# Swaps in a minibinder against a phage tail protein

The target is a phage tail protein from Enterobacterales, or possibly one domain of it. Its binding site lies across several helices and mixes aromatic, aliphatic and charged side chains.

Target sequence: MAKKDLRSLAIAPRAGFRHKTVVVPEWDGATVILREASSGAWLRWREVAVKGEANPDETVKASIEDQITNNILADVTLFVDVLLDESGLQAFSNEDIPLVAESYGPVHARLLKEALDLSKQDIETAEKK

The binder has 63 residues and meets this site with two helices.

Starting sequence: SVMSPEELLEALRRLFRETMAEAERLGLSERELIPAEAEYMIERIDMDHDYAAAVAEEARRRQ

Folding the sequences together gives this model.
């Protein structure tokens, strides 16, 4: 039997993650799949978020502009991990983070929130309906 | 009362620091940490939206 490679099945972007299909009106009705952020993405996110705070011995507070810029980078780090195209393949790689950050806006933030909500469902009681 | 944009962003920074410090103090596992991080991020994204709205409203009043 010519079976799919176990290696490919185990690393498929949706394998083992909660996910949902979403239509994005602002992107000409494009269909995307949102999934939970991976553990690797959260590790990269923590690195961005911590480094953006300035070193622990520093008395200088980050400006509002620096803080916003760092938040965008942190958000995009998760966003590229959770956004799949309609075929279930990641639309962006980690190398695309700077590019995506240049265009990151309210639609991207909405989609990221929807993906993050998938990770919360273990804390909330499962919907009973 | 209404917080200024700067006060909102400072509150976000404190929330992040306190969250990470508490997670470290409690020795949270990835399974416990990720849902908490996701909740923090959802709240922060909502506050970023409120901040942008406050800045835009203030700019309109000045003009």

All structures and outcomes here are computed, not measured. Each candidate makes one swap in the template, meaning the best design so far.

## Glutamate in place of Phe16

Is this candidate expected to keep, gain or lose binding?

Result: It is likely to lose binding. Phe16, on binder helix 1, rests against the target's Trp45, Ala49 and Glu53. The candidate cannot be placed reliably, but glutamate plausibly sacrifices nonpolar contact while repelling Glu53.

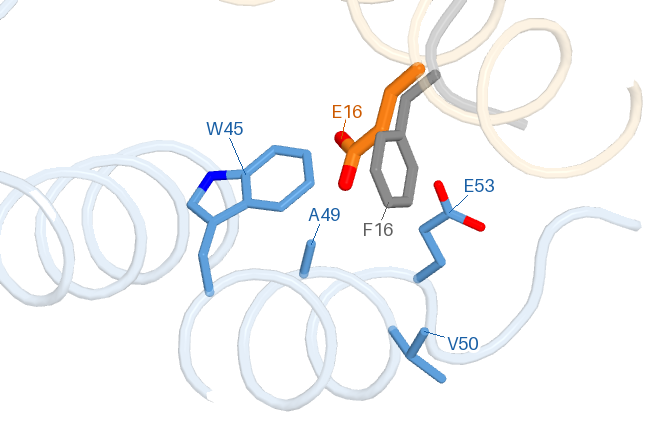
Glutamate (orange) in place of Phe16 (gray), with target Trp45, Ala49 and Glu53 (blue). Dashes in these pictures mark polar contacts in a single prediction; the discussion ignores those that don't recur across predictions.

## Tyrosine in place of Arg44

How would binding shift with this swap?

Result: It is predicted to weaken. Arg44, on binder helix 2, lies against target Asn71 and forms a salt bridge with Asp75. No dependable arrangement emerges for tyrosine, whose neutral ring cannot supply that charge pairing.

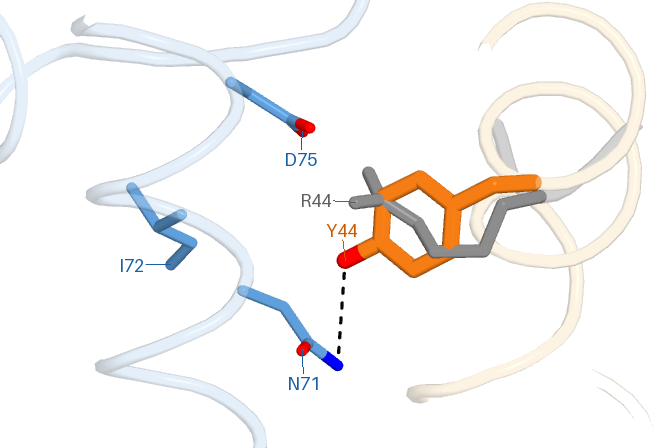
Tyrosine in place of Arg44, with target Asn71 and Asp75.

## Arginine in place of Phe16

Would this candidate bind more poorly than the template, or not?

Result: No, predicted binding is comparable, and the template stays. Arginine trades the ring's packing for a salt bridge with target Glu53, while binder Arg17 loses its own bridge there. Charge may explain why arginine is tolerated where glutamate is not.

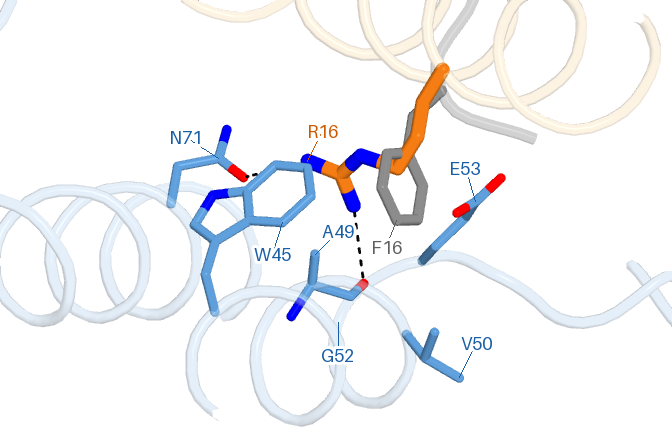
Arginine in place of Phe16, with target Trp45, Ala49 and Glu53.

## Alanine in place of Ile42

Does this candidate at least match the template?

Result: No, it is predicted to fall short. Ile42, on helix 2, fits against the target's Leu116, Asp117 and Lys120, whereas alanine only grazes Lys113. The small methyl group probably leaves this patch uncovered, and new contacts elsewhere apparently fail to compensate.

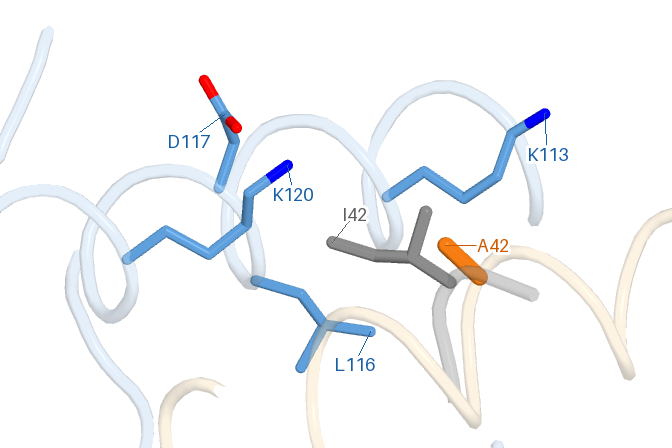
Alanine in place of Ile42, with target Lys113, Leu116, Asp117 and Lys120.

## Phenylalanine in place of Ile34

Should we expect binding to hold, rise or fall?

Result: It is expected to fall sharply. Ile34, on helix 2, sits against target Trp42. The larger, rigid ring may not fit there, though without a trustworthy model of the complex this remains a guess.

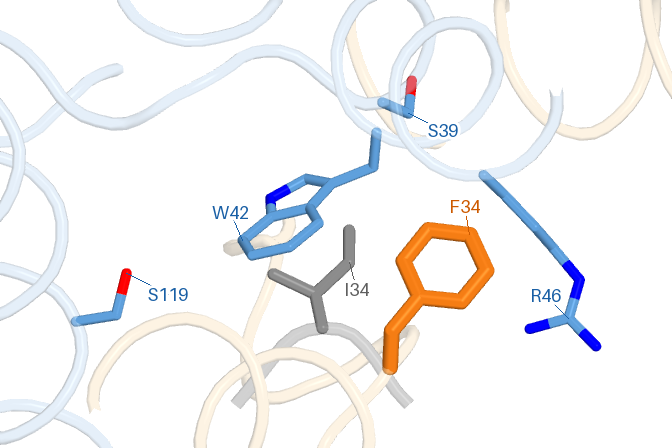
Phenylalanine in place of Ile34, with target Trp42 and Arg46.

## Glutamine in place of Arg44

What would this swap do to binding?

Result: Predicted binding weakens. Glutamine hydrogen-bonds to target Asp75 but gives up arginine's salt bridge and its contact with Asn71. A neutral hydrogen bond seems an inadequate substitute.

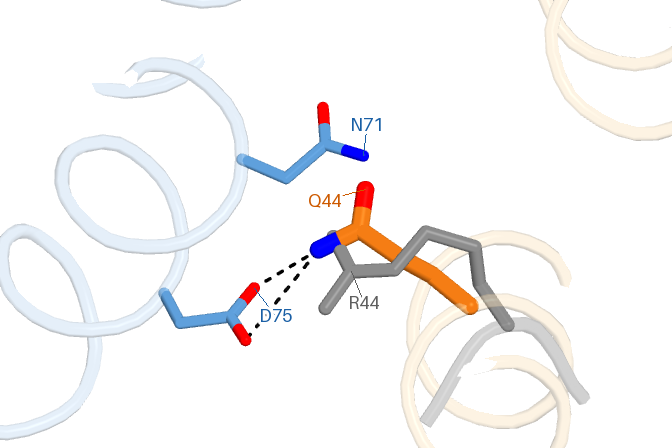
Glutamine in place of Arg44, with target Asn71 and Asp75.

## Valine in place of Pro35

Would this candidate be a poorer binder than the template, or not?

Result: No, it is predicted to bind more strongly and becomes the template. Pro35 leans on target Ile123, while valine only brushes Ile123 and Ser119. Nearby, binder Leu33 gains contact with target Arg46. Proline lacks the backbone hydrogen-bond donor that helices use, so the benefit may come from a more regular helix 2.

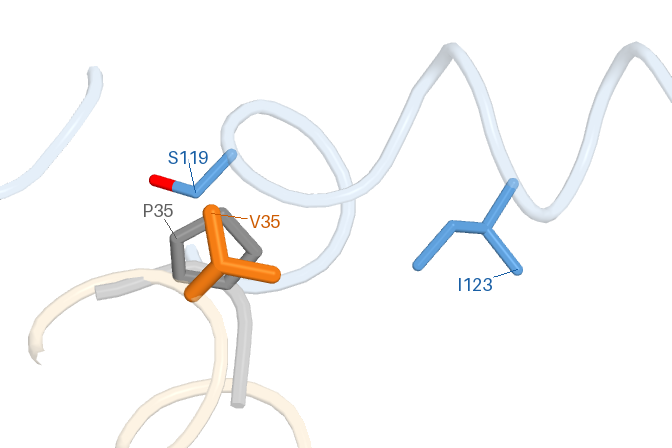
Valine in place of Pro35, with target Ser119 and Ile123.

## Leucine in place of Arg44

Does this candidate clear the bar set by the new template?

Result: No, its computed binding falls far short. Leucine makes no lasting target contact, abandoning both Asn71 and Asp75. A short hydrocarbon presumably offers these polar partners little.

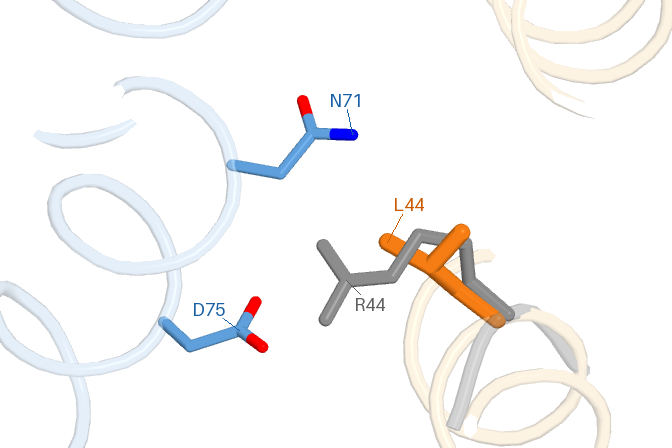
Leucine in place of Arg44, with target Asn71 and Asp75.

## Histidine in place of Glu37

Is binding likely to be kept, gained or lost?

Result: A large loss is predicted. Glu37, on helix 2, lies against the target's Trp42 and Trp45 and forms a salt bridge with Arg46. Histidine keeps only the tryptophan contacts. The binder shifts, and its Glu30 also loses a bridge to Arg46, suggesting that these charge pairs help position the helix.

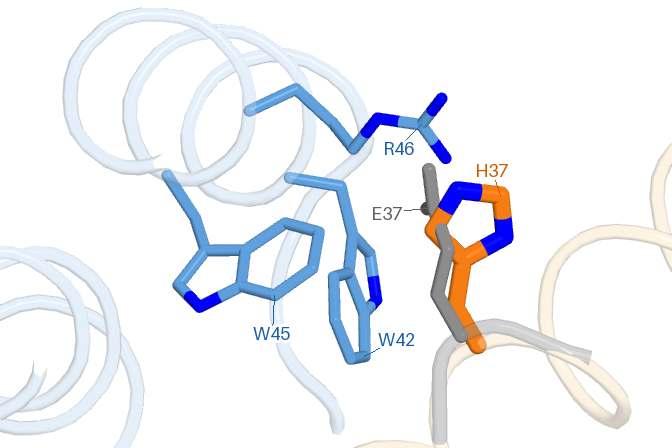
Histidine in place of Glu37, with target Trp42, Trp45 and Arg46.

## Glutamine in place of Glu39

How would binding respond to this swap?

Result: It is expected to change little, and the template stays. Glu39, on helix 2, rests against target Lys120, and glutamine hydrogen-bonds to the same lysine. The negative charge appears dispensable here.

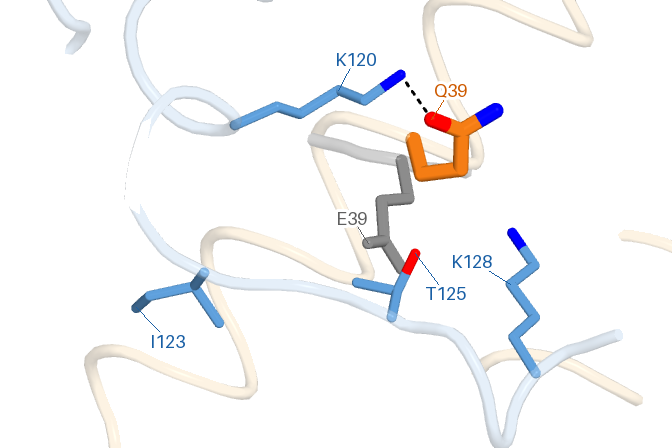
Glutamine in place of Glu39, with target Lys120 and Ile123.

## Isoleucine in place of Arg44

Would this candidate bind less well than the template, or not?

Result: Yes, modelled binding is weaker. Like leucine, isoleucine loses target Asn71 and Asp75 and finds no steady partner. The missing salt bridge is a likely cost shared by all the replacements tried here.

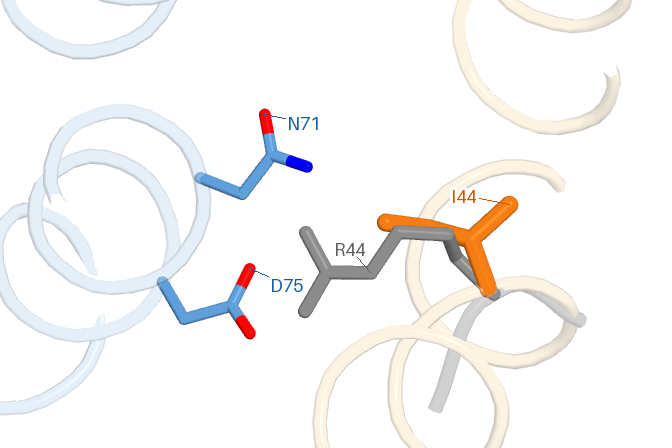
Isoleucine in place of Arg44, with target Asn71 and Asp75.

## Glutamate in place of Ile45

Is this candidate at least as good as the template?

Result: No, it is predicted to be far worse. Ile45, on helix 2, nestles against the target's Leu112 and Lys113. Glutamate keeps only Lys113, and binder Asp46 loses its salt bridge to that lysine. Putting a charge on this nonpolar patch is probably costly.

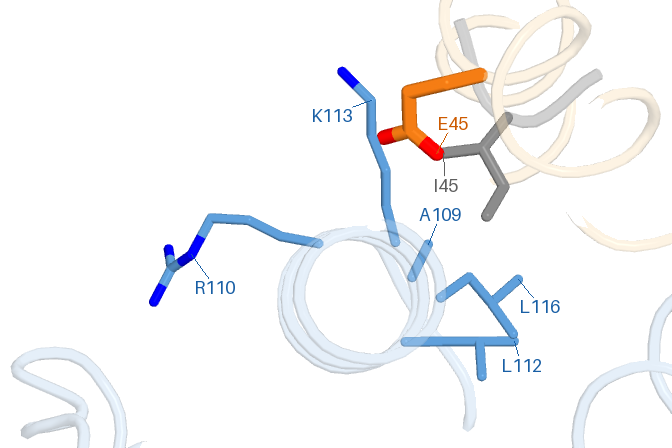
Glutamate in place of Ile45, with target Leu112 and Lys113.

## Arginine in place of His49

Should this candidate keep, gain or lose binding?

Result: It is predicted to gain, and it becomes the template. His49, on helix 2, has no stable target contact, and arginine sits near target Lys113, a like charge. These local contacts do not explain the gain, although binder Arg13 adds a hydrogen bond to target Gln67 elsewhere.

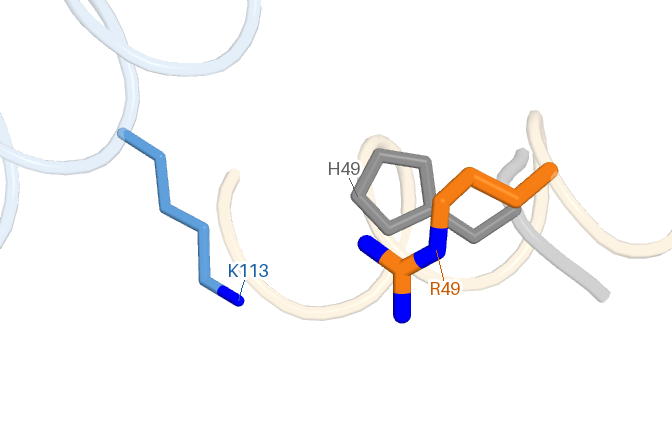
Arginine in place of His49, with target Lys113.

## Glutamine in place of Leu12

How would binding change with this swap?

Result: It is predicted to strengthen greatly, and this candidate becomes the template. Leu12, on helix 1, has no consistent target partner, while glutamine lightly touches target Asn71. Binder Leu9 gains contact with the target's Gln67 and Ile68, as binder Tyr51 loses Ile68. An amide may suit the polar Asn71 and let helix 1 settle better, though so light a touch hardly explains the size of the gain.

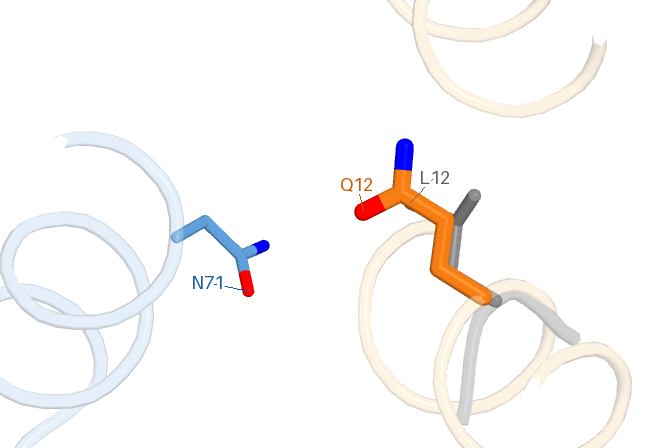
Glutamine in place of Leu12, with target Asn71.

## Glutamate in place of Pro5

Would binding be poorer than with the template, or not?

Result: No, computed binding is comparable, and the template stays. At the start of helix 1, proline contacts target Ile64, whereas glutamate contacts Ile68. One contact seems to stand in for the other.

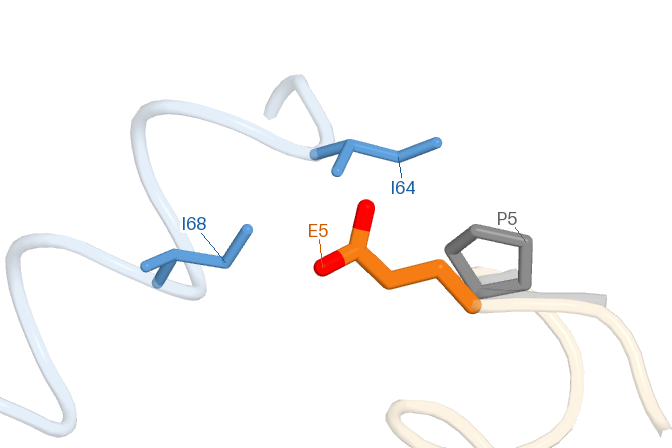
Glutamate in place of Pro5, with target Ile64 and Ile68.

## Methionine in place of Arg13

Does this candidate measure up to the template?

Result: Yes, it is predicted to match the template, without replacing it. Arg13, on helix 1, only skims the target's Glu53 and Gln67. Methionine skims these and Gly52, so little seems to depend on either side chain.

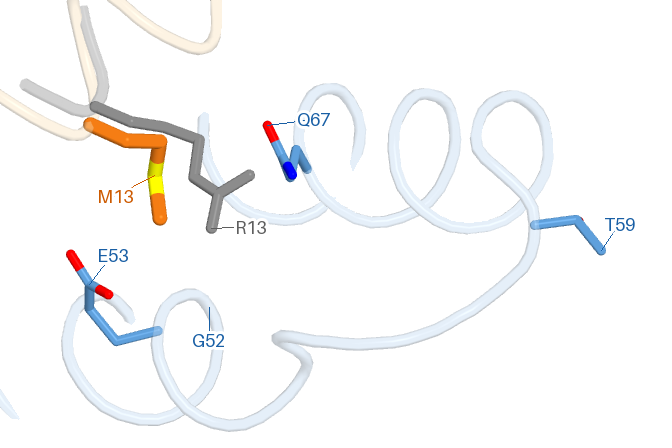
Methionine in place of Arg13, with target Gly52, Glu53 and Gln67.

## Alanine in place of Val35

Is binding expected to hold, rise or fall?

Result: It is expected to hold, and the template keeps valine. Alanine gives up valine's contact with target Ile123 at no evident cost. This supports the idea that the earlier gain comes from removing proline.

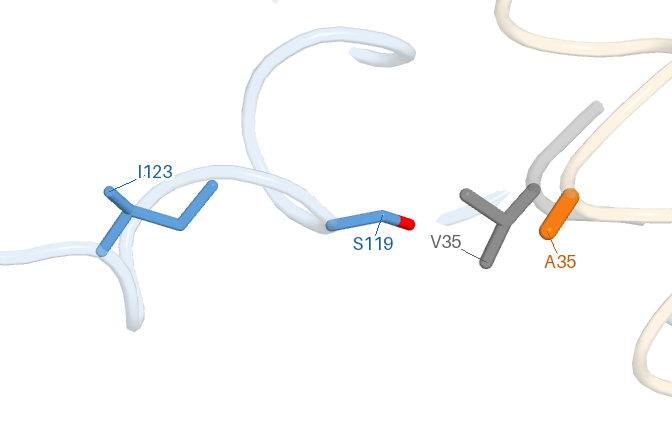
Alanine in place of Val35, with target Ser119 and Ile123.

## The final design

The best design carries glutamine in place of Leu12, valine in place of Pro35 and arginine in place of His49. It is predicted to bind far better than the starting design, with a confidently modelled interface.

Final sequence: SVMSPEELLEAQRRLFRETMAEAERLGLSERELIVAEAEYMIERIDMDRDYAAAVAEEARRRQ

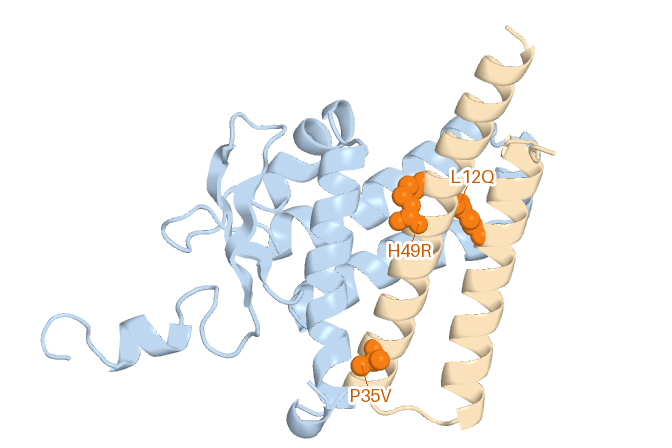
The final complex, with the target pale blue, the binder pale orange and its Gln12, Val35 and Arg49 side chains as orange spheres.

## What this target wants

The predictions favor an interface carried mainly by binder helix 2. Its aliphatic side chains cover nonpolar target patches: Ile34 meets Trp42, Ile42 meets Leu116, and Ile45 meets Leu112. Binder Met41 contacts both target tryptophans, although no swap tests it. Matched charges accompany this packing, with binder Glu37 facing target Arg46 and binder Arg44 facing target Asp75.

Elsewhere on the binder, the predictions favor glutamine at 12, phenylalanine or arginine at 16, valine or alanine at 35 and, for unclear reasons, arginine at 49. Positions 5, 13 and 39 tolerate the swaps tried. They disfavor proline at 35, phenylalanine at 34, shrinking Ile42, glutamate at 16 or 45, and giving up the charge at 37 or 44.